# Reviewing a minibinder against a YokE-like PH domain

A tryptophan projects from a strand of the target, a YokE-like PH domain-containing protein from Actinomycetota, and the starting 68-residue minibinder gathers several side chains around it. The structures and binding effects described here are computed estimates, plausible but never measured.

Target sequence: MPNAESGPGLTDTFGIGQAVSRLSNGSRNAGKGAFLVLTRTLFDDEVVEVVVQCRYRGADGAMALTNKRLLIVNAREWNPDVTPVALEPGLTVQGWQDERSAALVFERGGAELVVDKISDREVVQDLVGRVRARIEA

Starting binder: QSFRRAAYSAAVRFAIKFFLRRQGYPVPDYLRSGRDITDEQVEEYYRFFEEEGLLAEFEEFLRRYRRR

Co-folded model of the target and the binder:
Amino acid sequence: MPNAESGPGLTDTFGIGQAVSRLSNGSRNAGKGAFLVLTRTLFDDEVVEVVVQCRYRGADGAMALTNKRLLIVNAREWNPDVTPVALEPGLTVQGWQDERSAALVFERGGAELVVDKISDREVVQDLVGRVRARIEA
Amino acid sequence: QSFRRAAYSAAVRFAIKFFLRRQGYPVPDYLRSGRDITDEQVEEYYRFFEEEGLLAEFEEFLRRYRRR
């Protein structure tokens, strides 16, 4: 992660480092590009509560639940996809999983947004629980 | 970059993939994601489940996860 504030005792800009620390090494490596896309997309006062590495629209990606929104990005070369998702009534999320991976489908008004190849199961379950709580609040 | 529509929902396509694995059928390599299942293939899988006597089980599998 590029960060002008890096140094001894490393500054955790946006809380991304703490959130990423919950992911497996493979997920951290696969998600590096997406985490950088997140850092340039977040608002100055945004804090990442949970991040999950995934595949999004055919490229290595990440979902970040922040104090403001859900943000889904990928690291597609030259043209990253960045999709902010408002956590409002009418949005639903369904999860699918087996022994190898998980997927999430977000749906609103009959339209869908999909992420898959999620290997960090406990982290994605935490994210889903928090998302549902915000939608129902 | 926005929500999308399709003839069959992504939930159906992911349900097919995960149901095949649950039932012990091999999932073809070209179906690495539920996204890779085309609308035409969804119809083929529905016919396959019906022929195998699995359609009711599949529909319950799908309903169970849609409620959650």

That tryptophan is the target's Trp96, initially touched by binder residues Phe14, Ala15, Phe18, Phe61, Leu62 and Tyr65. Every replacement below is in the binder, and the residues it contacts are the target's. Each mutant is compared with the parent sequence, the best design up to that point.

## Tyrosine 65 to proline, arginine 66 to aspartate, arginine 67 to tyrosine

In the binder's C-terminal tail, Tyr65 rests on Trp96, Arg66 touches Gln94, and Arg67 has no steady partner. Predicted affinity is much higher, and this mutant becomes the parent sequence.

The pose shifts. Pro65 lies against Gln94 and Trp96, while Asp66 and Tyr67 form backbone hydrogen bonds with Gly95 and also bond to Gln97. Tyr67 reaches from this strand to Ala102, Leu104 and the helix bearing Val124, Gln125 and Val128. The tail probably works as a short added strand anchored by a ring, though the three contributions cannot be separated here. Elsewhere, binder Arg22, Arg32 and Ser33 gain hydrogen bonds, while Phe14 and Leu62 leave Trp96.

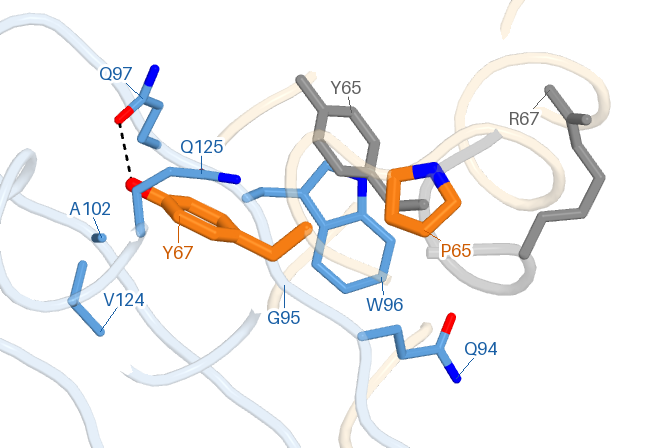
Tyrosine 65 to proline and arginine 67 to tyrosine near Trp96, Gln97 and Val124, with old side chains gray, new ones orange and target residues blue. Each close-up shows one of several predicted models, with close polar atoms joined by dashes; the text follows the consensus of the predictions, so the two can differ.

## Aspartate 66 to glutamate

Asp66 lies against Trp96 and Gln97 and bonds to the backbones of Gly95 and Gln97. The replacement is predicted to weaken binding. Glu66 keeps both bonds but loses the packing, and binder Arg22 lets go of Gln97. With charge unchanged, the extra methylene seems to spoil a close fit.

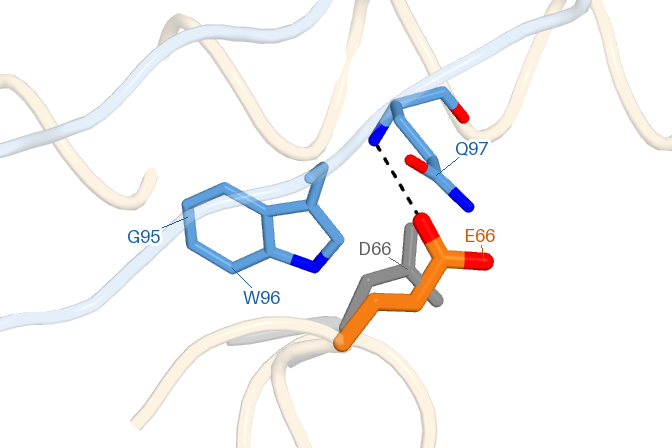
Aspartate 66 to glutamate beside Gly95, Trp96 and Gln97.

## Alanine 10 to glycine, phenylalanine 18 to valine

On the binder's first helix, Ala10 touches Val105 and hydrogen-bonds to Glu112, while Phe18 covers Trp96, Gln97, Asp98 and Ala103. The pair is expected to hurt badly, and no reliable binding pose emerges. Glycine may loosen the helix and valine covers less surface than a ring, so either could be responsible.

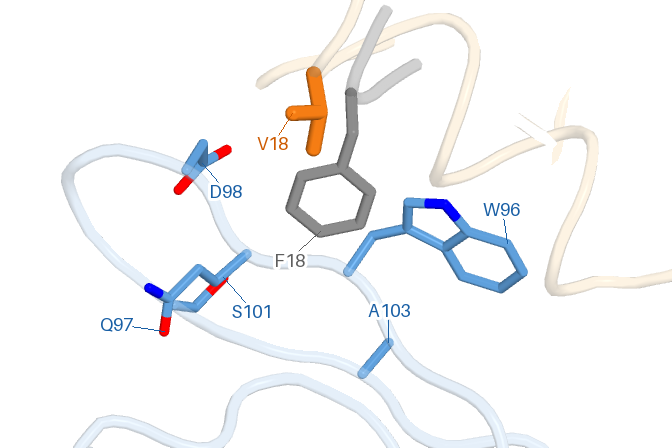
Phenylalanine 18 to valine near Trp96, Asp98 and Ala103.

## Arginine 68 to tyrosine

The binder's last residue makes a backbone hydrogen bond with Arg132. Predicted affinity is much lower with tyrosine. Tyr68 keeps the bond and adds packing on Arg132, and binder Phe14 regains Trp96, but binder Arg32 and Ser33 lose their bonds to Lys117 and Arg55. A local gain may therefore come at the cost of the binder's seating elsewhere.

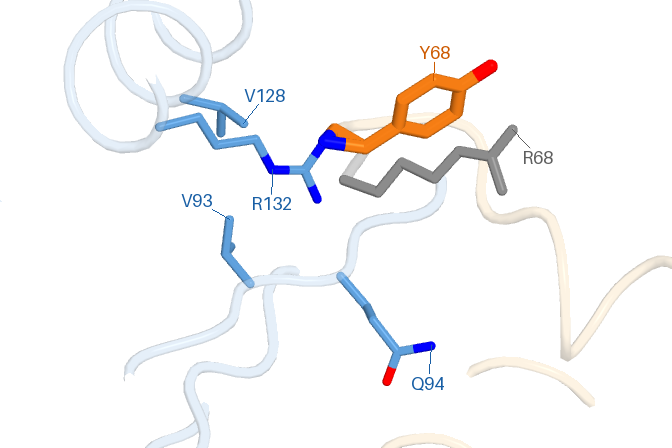
Arginine 68 to tyrosine near Val93, Val128 and Arg132.

## Tyrosine 67 to arginine

Tyr67 bridges the Gly95 strand and the Val128 helix. Restoring the original arginine is predicted to impair binding severely, leaving the binder's position uncertain. This single replacement isolates the importance of Tyr67, whose ring probably suits Leu104, Val124 and Val128 far better than a flexible, charged chain.

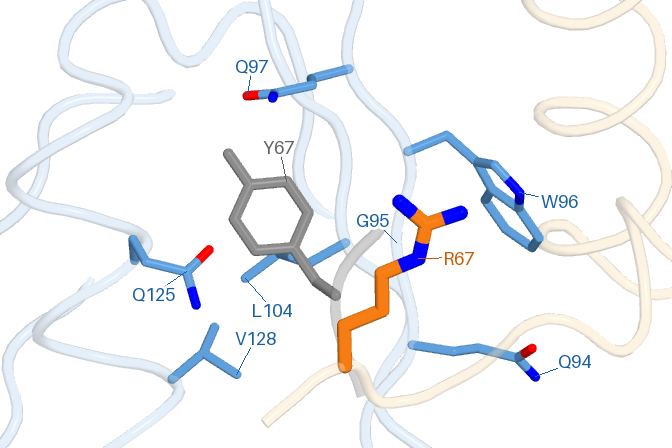
Tyrosine 67 to arginine near Gln97, Leu104 and Val128, overlaid on the parent's pose.

## Alanine 15 to tryptophan, proline 65 to tyrosine, arginine 68 to tyrosine

Ala15 and Pro65 both touch Trp96, and Arg68 bonds to Arg132. Together the replacements are predicted to weaken binding greatly, with no dependable pose. The new rings may crowd Trp96, but Tyr68 is unfavorable even alone.

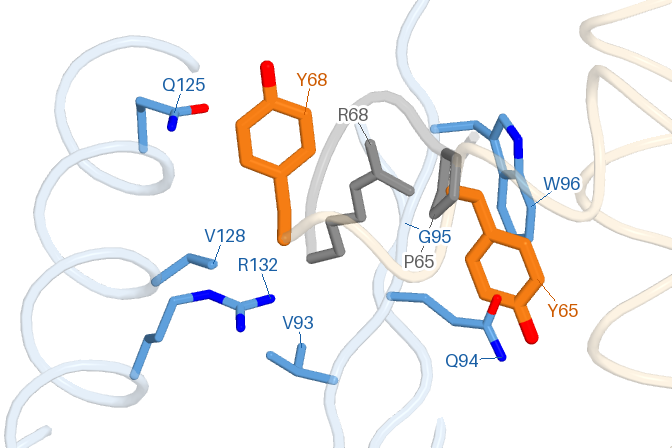
Proline 65 and arginine 68 to tyrosine near Trp96 and Arg132, overlaid on the parent's pose.

## Arginine 4 to histidine

Arg4, near the binder's N-terminus, has no lasting target contact. Predicted affinity is essentially unchanged, and the parent sequence stays. His4 likewise finds no partner, although binder Phe14 returns to Trp96.

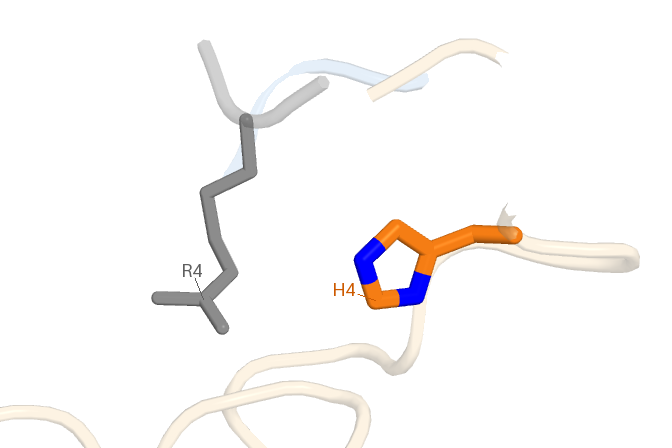
Arginine 4 to histidine, with no target residue close enough to draw.

## Proline 65 to tyrosine, aspartate 66 to arginine, tyrosine 67 to glutamate

These tail residues hold the target strand from Gln94 to Gln97. Predicted affinity is far lower, and the complex cannot be placed with confidence. Putting a carboxylate where Tyr67 meets nonpolar side chains is a likely cause, though the other replacements may contribute.

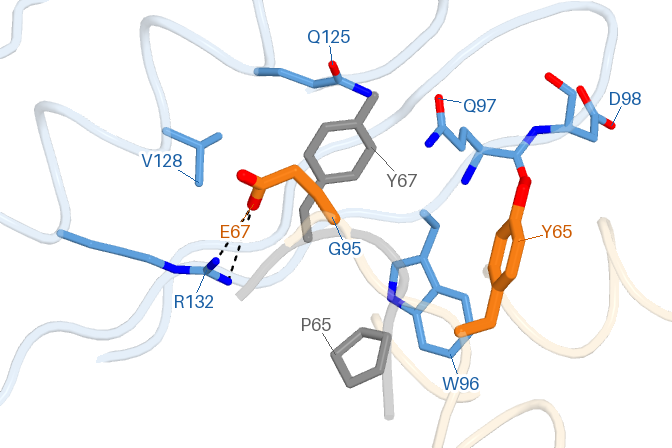
Proline 65 to tyrosine and tyrosine 67 to glutamate near Trp96, Gln97 and Val128.

## Aspartate 66 to glutamate, arginine 68 to glutamate

Asp66 fits against Trp96 and Gln97, and Arg68 bonds to Arg132. This mutant is expected to hurt binding considerably and gives no trustworthy pose. Glu66 is already unfavorable alone, and an acid near Arg132 does not rescue it, however complementary the charges look.

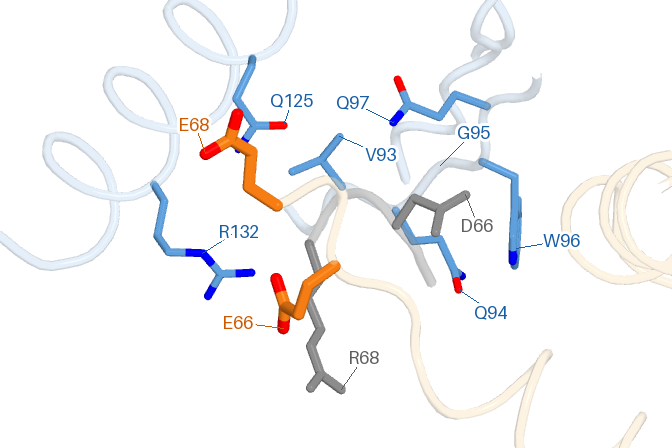
Aspartate 66 and arginine 68 to glutamate near Gln97 and Arg132, overlaid on the parent's pose.

## Phenylalanine 3 to serine, alanine 15 to methionine, proline 65 to asparagine

Phe3 has no steady partner, whereas Ala15 and Pro65 flank Trp96. The combination is predicted to impair binding sharply, and the pose is unresolved. Methionine may be too long for the space, or asparagine may leave the tail too flexible.

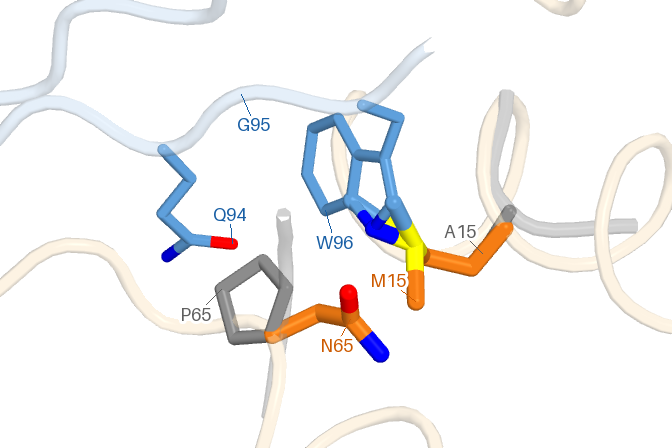
Alanine 15 to methionine and proline 65 to asparagine near Gln94, Gly95 and Trp96.

## Alanine 10 to leucine, arginine 22 to isoleucine, phenylalanine 61 to tyrosine

Ala10 meets Val105 and Glu112, Arg22 bonds to the Gln97 backbone, and Phe61, on the fourth helix, packs against Trp96 with a backbone hydrogen bond. Predicted affinity is much lower, and no clear arrangement forms. Crowding at position 10, the loss of Arg22's bond and an added hydroxyl near Trp96 are all possible causes.

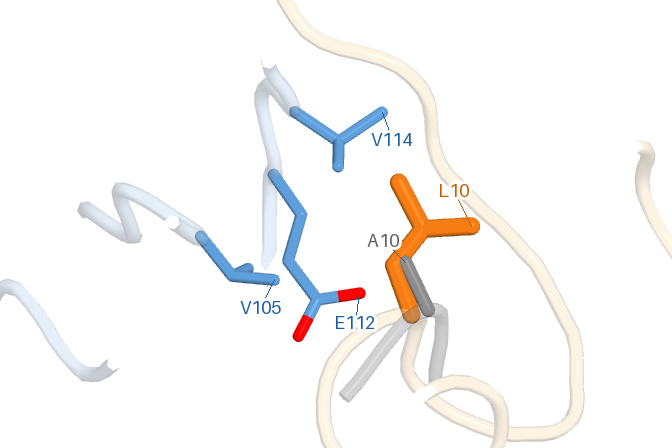
Alanine 10 to leucine near Val105, Glu112 and Val114.

## Proline 65 to tyrosine, aspartate 66 to glutamate, tyrosine 67 to arginine

All three parent residues touch Trp96, and the latter two pair with Gly95. The mutant is predicted to weaken binding drastically and lacks a convincing pose. That fits the separate results for Glu66 and Arg67, and says little about Tyr65.

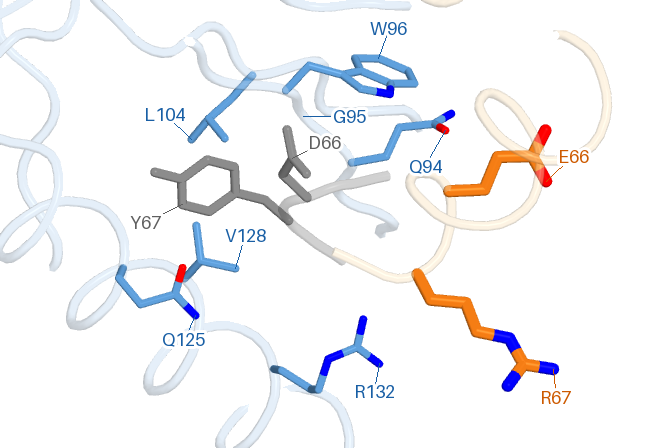
Aspartate 66 to glutamate and tyrosine 67 to arginine near Trp96, Leu104 and Val128, overlaid on the parent's pose.

## Glutamine 1 to methionine, proline 65 to tyrosine, tyrosine 67 to arginine

Gln1 makes no steady contact, Pro65 touches Gln94 and Trp96, and Tyr67 reaches the target's helix. These replacements are expected to hurt greatly, again without a reliable pose. Arg67 alone could account for this, and keeping Asp66 does not compensate.

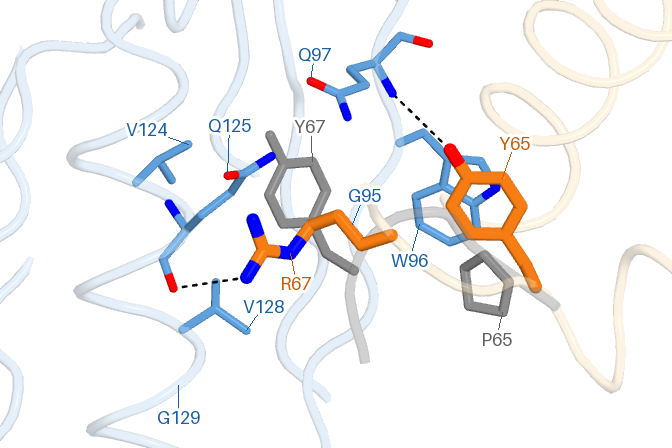
Proline 65 to tyrosine and tyrosine 67 to arginine near Trp96, Val124 and Val128.

## Arginine 32 to glutamate, serine 33 to aspartate

On the binder's second helix, Arg32 and Ser33 make backbone hydrogen bonds with Lys117 and Arg55, respectively. The pair is predicted to strengthen binding and joins the parent sequence. Both bonds persist, so the contacts alone do not explain the gain. Acids plausibly suit a patch bearing the target's Arg55, Arg100 and Lys117, though neither replacement is tested alone.

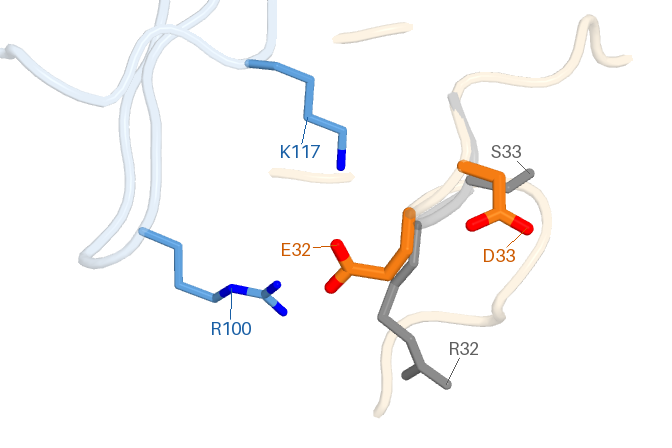
Arginine 32 to glutamate and serine 33 to aspartate near Arg100 and Lys117.

## Arginine 21 to histidine

Arg21, on the first helix, forms a salt bridge with Asp98 while lying near the like-charged Arg100. With histidine, predicted affinity is far lower and the pose becomes uncertain. Shorter and mostly neutral, histidine probably cannot maintain the bridge, which seems to outweigh any repulsion from Arg100.

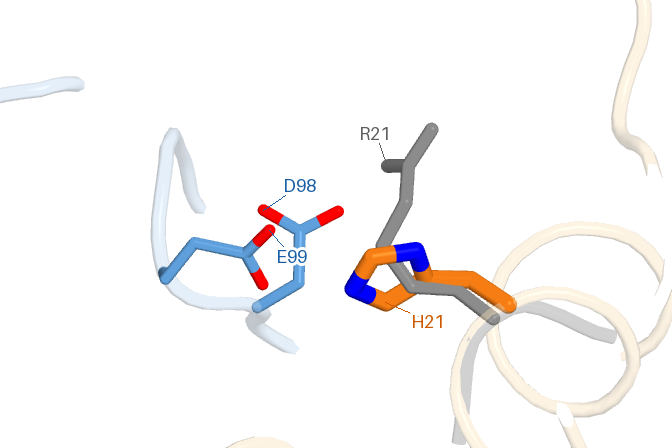
Arginine 21 to histidine near Asp98 and Glu99, overlaid on the parent's pose.

## Phenylalanine 14 to isoleucine

Phe14 lies on Ala103, Val114 and Asp116. Isoleucine is predicted to improve binding and is carried forward. Ile14 touches Trp96, Ala103 and Val105, while binder Ala10 gains packing on Glu112 and Leu62 returns to Trp96. The smaller, branched side chain appears to let the binder settle more closely on the sheet.

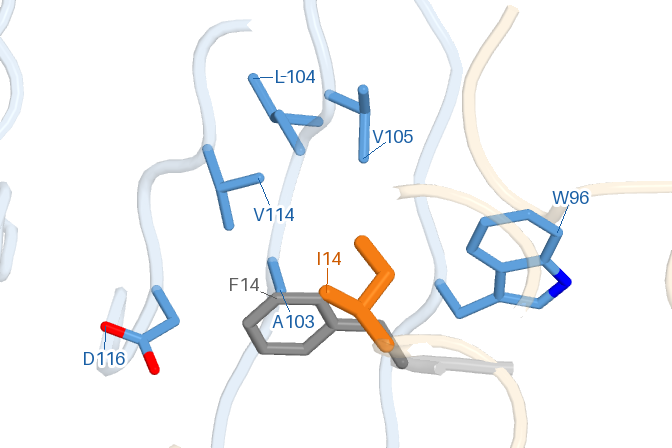
Phenylalanine 14 to isoleucine among Trp96, Ala103, Val105 and Val114.

## Arginine 22 to histidine, arginine 68 to glutamine

Arg22 now only grazes Gln97, and Arg68 bonds to Arg132 through the backbone. Predicted affinity is about the same, so the parent sequence is retained. His22 has no steady partner, Gln68 preserves the bond, and binder Ala11 loses contact with Gln94. Neither positive charge appears essential.

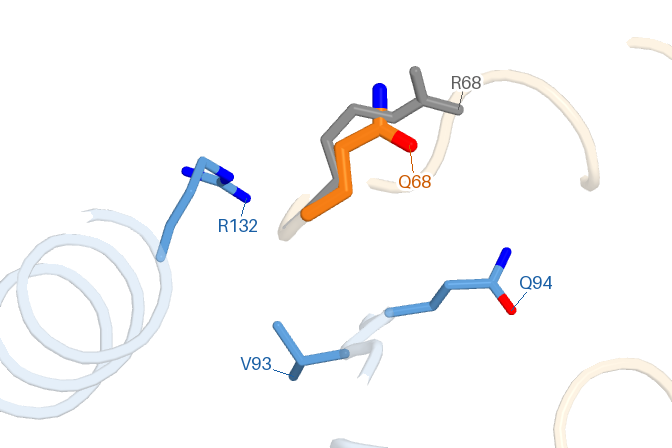
Arginine 68 to glutamine near Val93, Gln94 and Arg132.

## Phenylalanine 18 to aspartate

Phe18 spans Trp96, Gln97, Asp98, Ala102 and Ala103. Aspartate is predicted to impair binding severely, and no credible pose remains. It removes a broad nonpolar surface and probably brings an unwelcome negative charge next to Asp98.

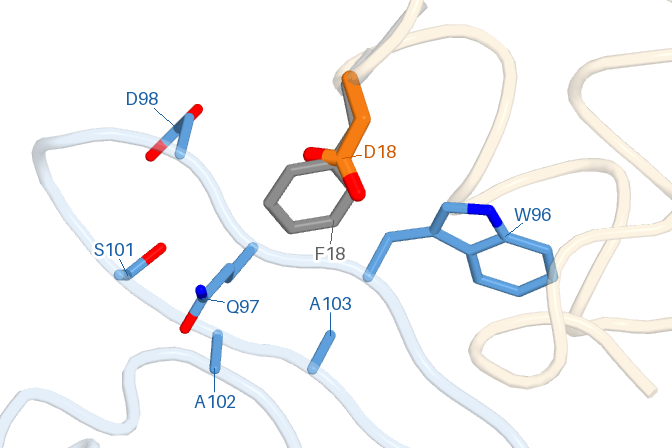
Phenylalanine 18 to aspartate near Trp96, Asp98 and Ala103, overlaid on the parent's pose.

## The resulting design

The best design carries Ile14, Glu32, Asp33, Pro65, Asp66 and Tyr67. Its predicted affinity is much higher than the starting binder's, and its interface is modelled with confidence. In this complex, binder Glu32 also forms a salt bridge with the target's Arg100.

Final binder: QSFRRAAYSAAVRIAIKFFLRRQGYPVPDYLEDGRDITDEQVEEYYRFFEEEGLLAEFEEFLRRPDYR

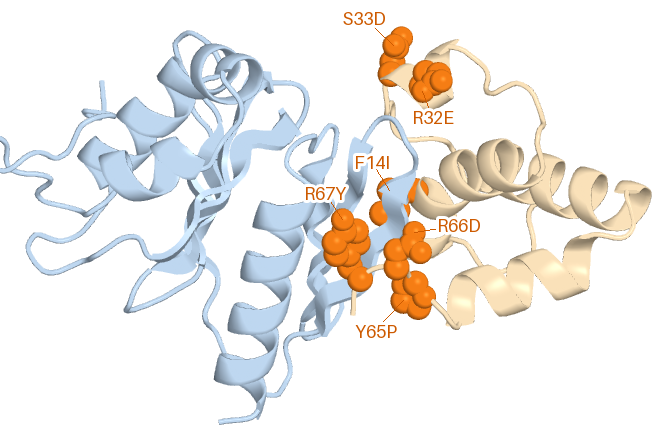
The final complex, with the target pale blue, the binder pale orange and side chains that differ from the start as orange spheres.

## What the target wants

The predictions favor enclosing the target's Trp96 with nonpolar binder side chains: a ring at 18, isoleucine rather than phenylalanine at 14, and support from Ala11, Ala15, Phe61, Leu62 and Pro65. They also favor a tail that pairs with the target's Gly95, with the short aspartate at 66 and tyrosine at 67 reaching Leu104, Val124 and Val128. Around this core, they prefer arginine at 21 for the target's Asp98, and an acidic pair at 32 and 33 facing its basic patch.

Binder positions 4 and 22 appear tolerant, and 68 accepts arginine or glutamine. The computed results argue against aspartate at 18, histidine at 21, glutamate at 66, a charged residue at 67 and tyrosine at 68. Replacing Ala10, Ala15, Phe61 or Pro65 also looks risky, although that evidence comes only from mutants with several replacements.